This helix-turn-helix DNA binding domain protein asks an antibody to cover exposed methionine and aromatic side chains while accommodating the acidic and basic groups that share their helices. All structures here are computed, and every effect on binding is a judgment drawn from a model's rating of the interface, not a measurement.

Target: MPVRRSPWMNERAQLLVQYLAERHALVMTEEMARVHISGKLDMTAEFMGIGRQSAKMYINDDYVRRMADSFAGAVRDLQARSPRRGLRAVPDDD

Starting Fv: VH: QVQLVQSGAEVKKPGASVKVSCKASGYTFTEYIMHWVRQAPGQGLEWMGYISIEFNHTKYHQNFKDRVTMTRDTSISTAYMELSRLRSDDTAVYYCARPKDPFNSYFALAYWGQGTTVTVSS VL: DIVMSQSPSSLSASVGDRVTITCKSSQSLYQSYYRASALAWYQQKPGKSPKLLIYWASTRESGVPDRFSGSGSGTDFTLTISSLQPEDFATYYCQQGIYGLTFGQGTKLEIK

A model of the two together, with the target as the first chain:
């Protein structure tokens, strides 16, 4: 399913892609970045019991950078544990 | 090493208030939400609510929302839970607890304070 | 509120036994983004703080022995201790994490 496009979404998705590439040498498409940002937004709204628009304030640039660091750490952990593994519990990337 | 060190035991009369503190160390205090959970003698765990340290946003369980206030002081890495209009059935051990991480396992309470016993007796 | 129901409420068992504790939620805990259910299991001994055992229904926390395992998805979950040890006699709680937190009422595991 395609993820909704908006200026708010595009900015965060582009930051995620750029930060992963520059900081962690990881490649992610903008489409997949939108899926991750949308997933985090939905979870934040649901967990806090607030509307999706209200939850956007929690998904700021610093949140996106910290989220990217956590994602990269999970990728490194899976690689260290199972060098020949099929990737599970890791979000899709290109 | 993540540590959550809580204030000492309290004895209160019905109608009073209690404010429990939880001092955090070993991590960046503002990056994690703080949960409060209580346990009456011989009973199960009861979630009271949380505070987002970064945004000072709170969510309280319906059972406590008109009596509980959760706050924090980021200059001393300390979270607080205040319960007002105390009743005898508020006698419990009160815990602060932090999730494993803020993004992937945000509900999994990996770190707990030692607990603060609050006794409400006439 | 999401209701978390544990079964049994109490259980007597011997060292070496295989023990199974179940947890049922009133609504699905499945999170499509994570492809997993937001469920945790805790162990608590008298006078001590709870200890996280399992999260995301089946992932063991660091330092938890591999005799502890979690399974299930959606609404029905199981904690299994494959060979009970003396230090495993405690109360066990399940907990949902999709809308605030809710704990099950607990299962007290006693020595037979």
């Amino acid at each position: 399913m395609p993820v909704r496009r908006s200026p708010w979404m595009n900015e965060r998705a582009q930051l995620l892609v750029q930060y992963l590439a520059e900081r962690h040498a990881l490649v992610m498409t903008e489409e997949m970045a939108r899926v991750h940002i949308s997933g985090k937004l939905d979870m934040t709204a649901e967990f806090m019991g607030i509307g999706r628009q209200s939850a956007k304030m929690y998904i700021n640039d610093d949140y996106v950078r910290r989220m990217a660091d956590s994602f990269a750490g999970a990728v490194r952990d899976l690689q260290a544990r199972s060098p020949r593994r099929g990737l599970r519990a890791v979000p899709d990337d290109d | 090493q993540v540590q959550l060190v809580q204030s000492g035991a309290e004895v209160k009369k019905p109608g009073a208030s209690v404010k429990v503190s939880c001092k955090a160390s070993g991590y960046t205090f503002t990056e994690y939400i703080m949960h409060w959970v209580r346990q009456a003698p011989g009973q199960g765990l009861e979630w009271m609510g949380y505070i987002s340290i970064e945004f000072n946003h709170t969510k309280y369980h319906q059972n406590f929302k008109d009596r509980v206030t959760m706050t924090r002081d980021t200059s001393i890495s300390t979270a607080y839970m205040e319960l007002s209009r105390l009743r005898s059935d508020d006698t419990a051990v009160y815990y602060c607890a932090r999730p494993k991480d803020p993004f992937n396992s945000y509900f999994a309470l990996a770190y707990w304070g030692q607990g603060t016993t609050v006794t409400v007796s006439s | 509120d999401i209701v978390m129901s544990q079964s049994p409420s109490s259980l007597s068992a011997s060292v070496g036994d295989r023990v199974t504790i179940t947890c049922k939620s009133s609504q699905s805990l499945y999170q499509s983004y994570y492809r997993a259910s937001a469920l945790a299991w805790y162990q608590q001994k008298p006078g001590k703080s709870p200890k996280l055992l399992i999260y995301w229904a089946s992932t063991r926390e660091s330092g938890v022995p591999d005799r502890f395992s979690g399974s299930g998805s959606g609404t029905d979950f199981t904690l299994t201790i494959s060979s009970l040890q003396p230090e495993d006699f405690a109360t066990y709680y399940c907990q949902q994490g999709i809308y605030g937190l809710t704990f099950g009422q607990g299962t007290k595991l006693e020595i037979k």

Numbering is sequential along each chain. Antibody residues carry VH or VL, and unprefixed residues are the target's. Each design is built on and compared with the reference, the best so far, which is initially the starting Fv.

The first design makes the replacement VH Y50W in CDR-H2, where tyrosine rests against F47 and M48. Predicted binding is greatly reduced. The complex cannot be modelled reliably, so it is only a guess that the larger indole crowds these residues.

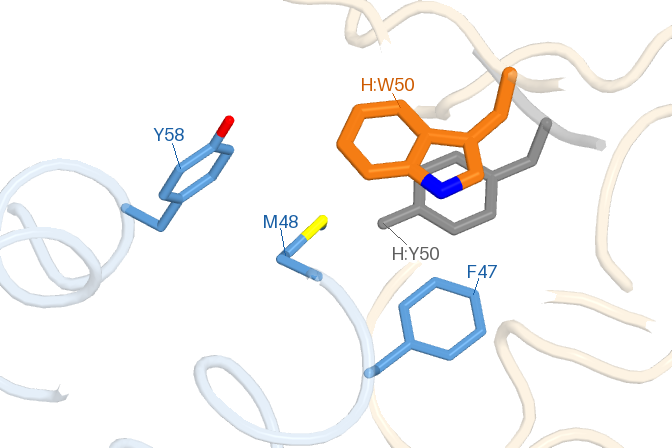
VH Y50W is shown with the old side chain in gray, the new one in orange, and target residues F47, M48 and Y58 in blue. Only one of the repeated predictions is pictured each time, with dashes for its possible hydrogen bonds; some don't hold up in repeat predictions, and the text doesn't count them.

In CDR-L1, VL Y34Q replaces a tyrosine that hydrogen-bonds to K40 and touches M43. This design ranks far higher and becomes the reference. Glutamine keeps only the M43 contact, while VH Y106 shifts from M43 to a hydrogen bond with T44, and VH H57 from Y58 to M57. The gain may reflect this wider resettling more than glutamine itself.

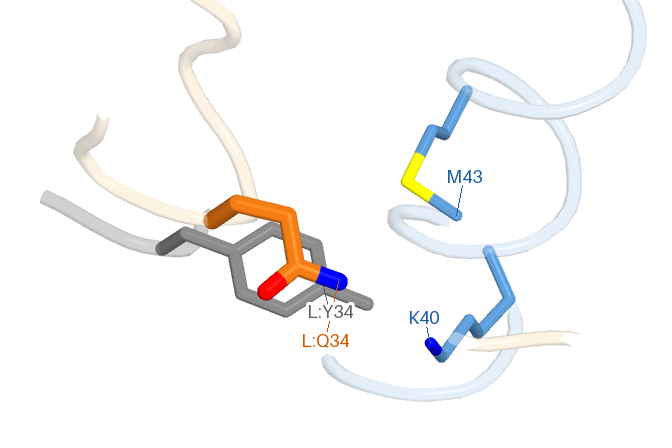
VL Y34Q is shown with K40 and M43.

The next design pairs VH F55Y, at a CDR-H2 ring lying against M57 and Y58, with VL Q31L, at a CDR-L1 glutamine that touches M43 and hydrogen-bonds to E46. It is a much poorer predicted binder. No dependable pose emerges, and although leucine cannot make the E46 bond, neither replacement can be singled out.

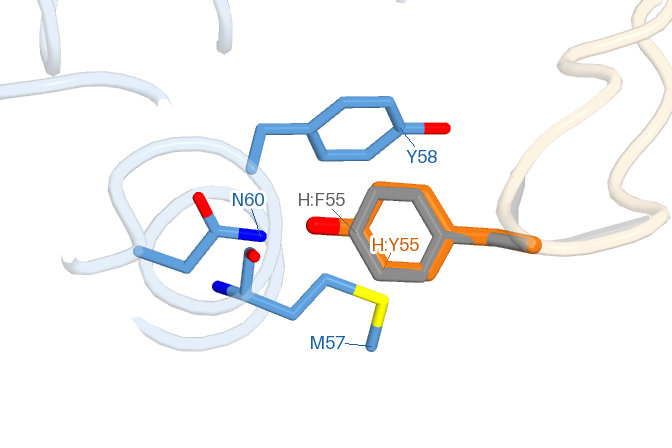
VH F55Y is overlaid on the reference pose beside M57, Y58 and N60.

VH F103P and VL Y33F come together. The CDR-H3 phenylalanine contacts Y63, R66 and S70 and bonds to K40 through its backbone; the CDR-L1 tyrosine hydrogen-bonds to H36 and lies along G39 and K40. The pair is predicted to be strongly deleterious, and the antibody's placement becomes uncertain. Proline removes a ring and constrains the loop, while phenylalanine lacks the bonding hydroxyl, so either could be responsible.

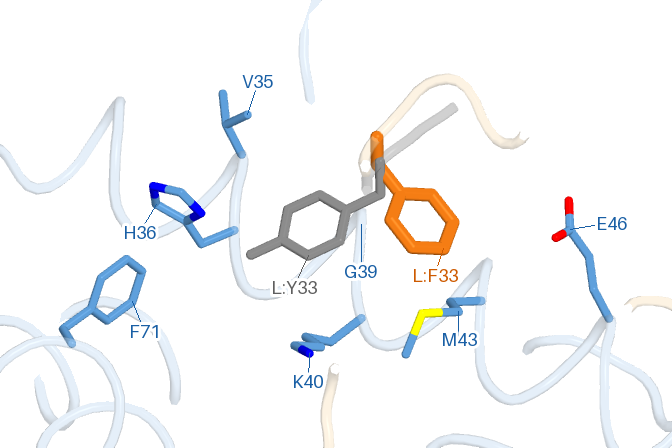
VL Y33F is overlaid on the reference pose near H36, G39 and K40.

VH I33F replaces a CDR-H1 isoleucine that only grazes F47 and M48. Predicted binding is improved, and the replacement is carried forward. The ring reaches both residues, probably filling hydrophobic space that isoleucine leaves open. Elsewhere, VH Y106 returns from T44 to M43, VL Y33 also meets M43, and VH H57 regains Y58.

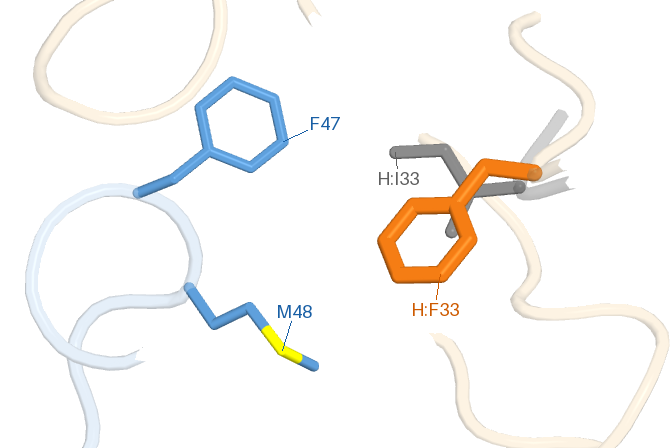
VH I33F is shown with F47 and M48.

VL Q31L, now alone, exchanges the glutamine that contacts M43 and bonds to E46. The design ranks lower. Leucine hardly reaches either residue, suggesting that a polar amide suits this spot beside a carboxylate better. A hydrogen bond from VH E54 to N60 also disappears.

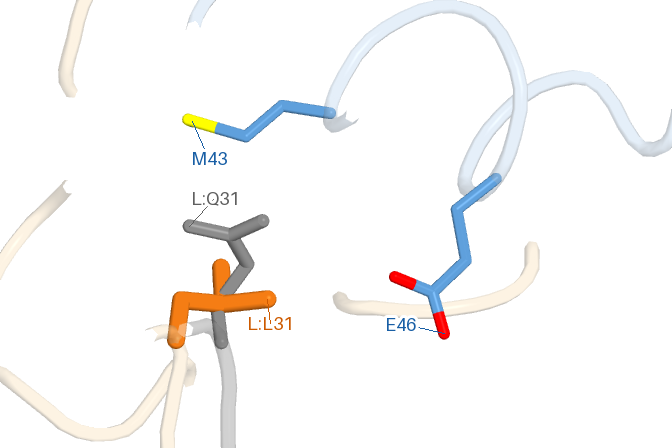
VL Q31L appears beside M43 and E46.

VH K59W and VL I98W replace a CDR-H2 lysine that skims M48 and G49 and a CDR-L3 isoleucine that skims E46 and F47. Together they reduce predicted binding. The tryptophans contact M48 and E46 respectively, and VL Y99 moves from E46 to G49. The added bulk may displace a useful neighbour, but the contacts offer no clear explanation.

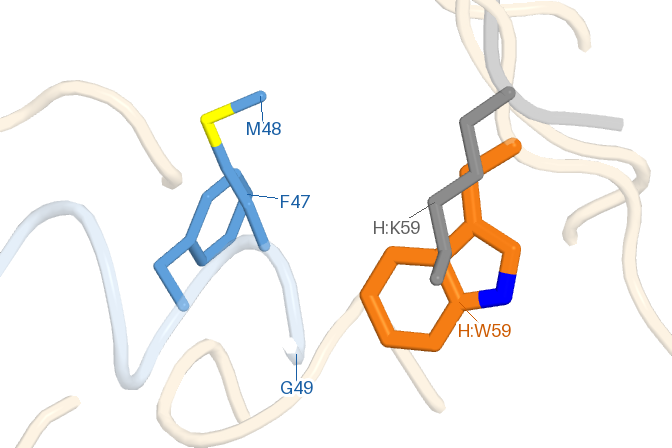
VH K59W is shown with F47, M48 and G49.

VL Y33H changes the tyrosine that bonds to H36 and spans G39, K40 and M43. The result is a far poorer predicted binder. Histidine retains only G39, and several CDR-H2 contacts are lost too. Its smaller ring probably cannot both cover this stretch of helix and reach H36.

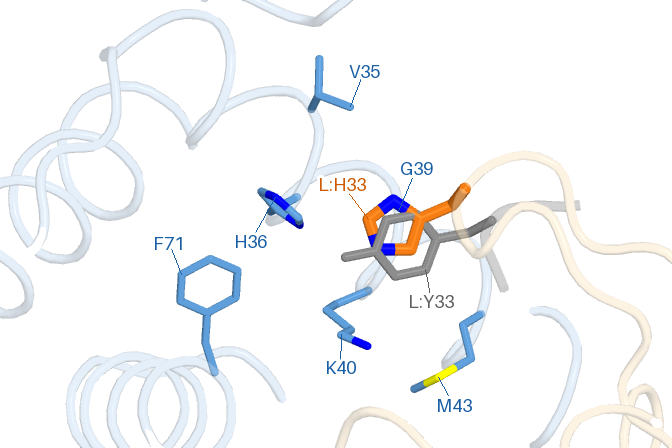
VL Y33H appears with H36, G39, K40 and M43.

In CDR-H1, VH H35R replaces a histidine in marginal contact with F47. This design ranks far lower. Arginine engages F47 no better, and VH Y50 leaves that ring to bond with the M48 backbone. A long, charged side chain seems to disturb the aromatic cluster.

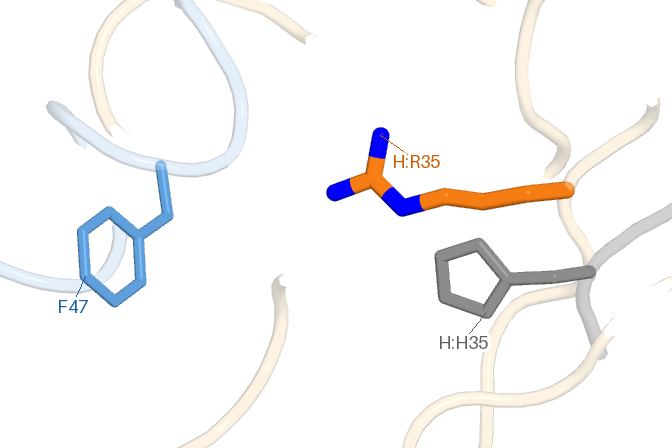
VH H35R is shown beside F47.

VH Y106I alters a CDR-H3 tyrosine lying against M43 and F47, while VL Q31N shortens the glutamine that reaches M43 and E46. The combination is predicted to be deleterious. Isoleucine keeps only F47 and asparagine scarcely meets either partner, although VL Y99 gains a bond to E46. Thinner coverage of M43, which VL Y33 also leaves, is a plausible shared cause.

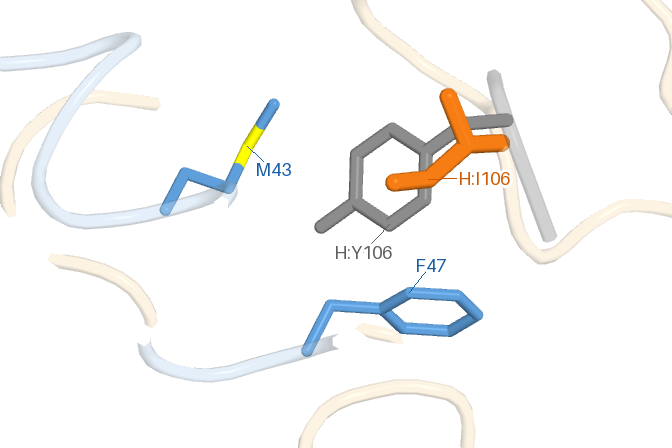
VH Y106I is shown with M43 and F47.

VH F55Y, at the ring against M57 and Y58, is now combined with VH N104T, at a CDR-H3 asparagine that hydrogen-bonds to K40. Predicted binding is sharply reduced. Tyrosine keeps both contacts and adds bonds to N60 and the M57 backbone, but threonine loses the K40 bond and VH F103 leaves M67. The CDR-H3 losses may outweigh the new bonds, though neither replacement is tested alone.

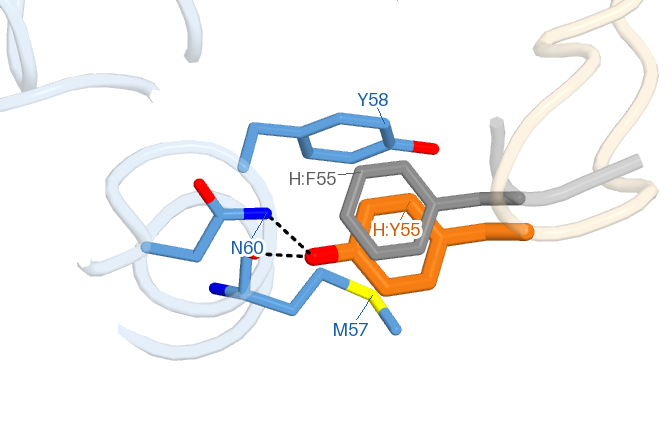
VH F55Y appears with M57, Y58 and N60.

VH S52N replaces a CDR-H2 serine at the edge of Y58, and VL I98K the isoleucine that skims E46 and F47. This is a better predicted binder and the new reference. Asparagine remains peripheral, whereas lysine lies against E46 and makes a backbone-to-backbone hydrogen bond with F47. Positive charge near E46 may help, but its share cannot be separated. The bonds from VH E54 to N60 and VL Q31 to E46 are lost, so neither appears indispensable.

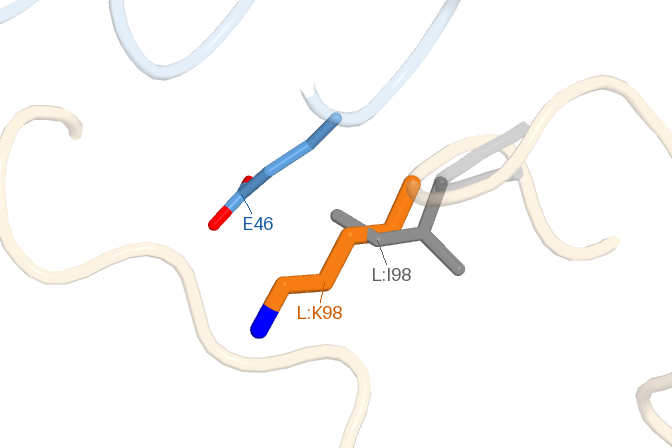
VL I98K is shown beside E46.

VL Y33W and VL K98A replace the tyrosine that spans H36, G39, K40 and M43 and the lysine that engages E46 and F47. The design ranks far below the reference. Tryptophan lies over G39, D42 and M43, giving up H36 and K40, and alanine makes little contact. VL Q34 also leaves M43. Losses at either replaced position could explain the drop, which a restored bond from VL Q31 to E46 does not offset.

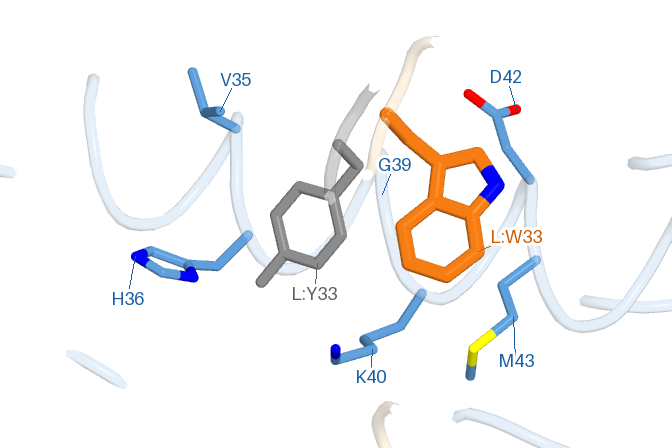
VL Y33W appears with H36, G39, K40, D42 and M43.

VL Y99F removes the hydroxyl from a CDR-L3 tyrosine resting against E46. The replacement is predicted to be neutral and is not kept. Phenylalanine makes the same contact, so the ring appears sufficient.

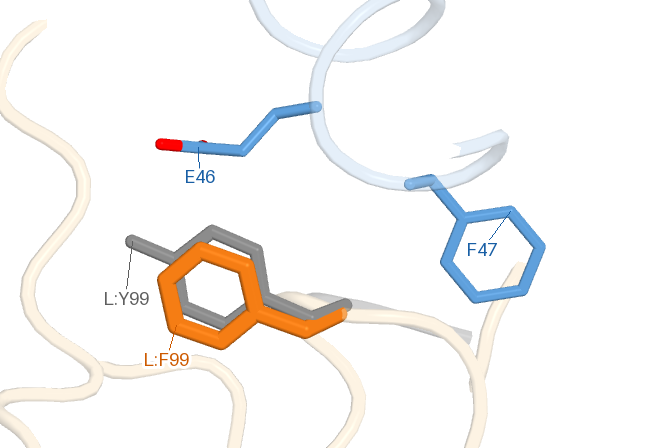
VL Y99F is shown with E46 and F47.

VL Q34Y restores the starting tyrosine where glutamine touches M43. Predicted binding is essentially unchanged, and glutamine stays. Tyrosine contacts M43 and recovers its K40 bond, while VL Y33 loses M43, perhaps an even trade. Glutamine's large earlier advantage therefore seems to depend on the surrounding sequence.

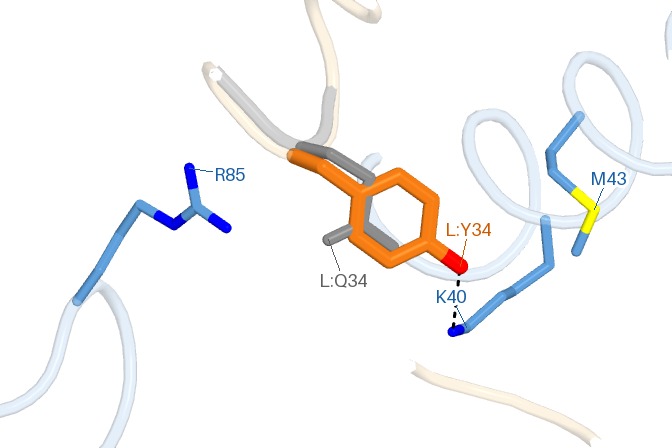
VL Q34Y appears with K40, M43 and R85.

The best design overall carries VH I33F, VH S52N, VL Y34Q and VL I98K. It ranks far above the start, and its interface is predicted with confidence.

Final Fv: VH: QVQLVQSGAEVKKPGASVKVSCKASGYTFTEYFMHWVRQAPGQGLEWMGYINIEFNHTKYHQNFKDRVTMTRDTSISTAYMELSRLRSDDTAVYYCARPKDPFNSYFALAYWGQGTTVTVSS VL: DIVMSQSPSSLSASVGDRVTITCKSSQSLYQSYQRASALAWYQQKPGKSPKLLIYWASTRESGVPDRFSGSGSGTDFTLTISSLQPEDFATYYCQQGKYGLTFGQGTKLEIK

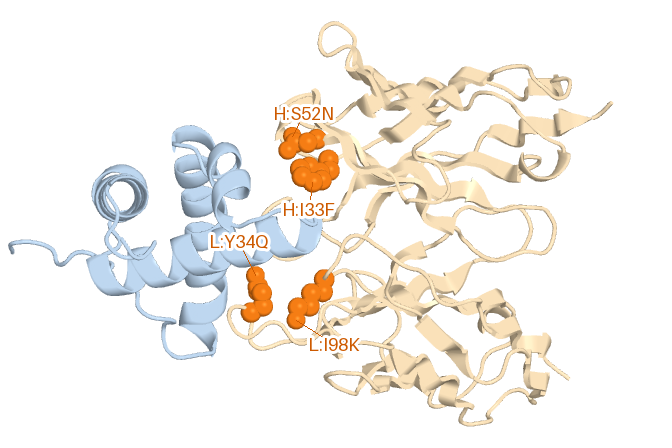
The final complex shows the target in pale blue and the antibody in pale orange, with side chains that differ from the start as orange spheres.

The predictions favor a largely aromatic enclosure for F47, formed by VH F33, VH H35, VH Y50, VH Y106 and VL L101, with backbone hydrogen bonds from VL K98 and VL G100. Size helps selectively: phenylalanine is preferred to isoleucine at VH 33, but tryptophan at VH 50 and arginine at VH 35 are strongly disfavored.

Around this core, they favor tyrosine at VL 33, whose ring covers the helix while its hydroxyl reaches H36. Near E46, the preferred arrangement has glutamine at VL 31, either tyrosine or phenylalanine at VL 99, and lysine at VL 98, the last supported only together with VH N52. VL 34 accepts glutamine or tyrosine in the final setting.

On the evidence of paired replacements, VH F55 is best kept against M57 and Y58, VH F103 against Y63, R66 and M67, and VH N104 and VH Y106 as they are. The changes to avoid are histidine at VL 33, leucine at VL 31, and tryptophans at VH 59 and VL 98 together. Extra contacts or hydrogen bonds do not by themselves signal better predicted binding, especially when established ones are lost nearby.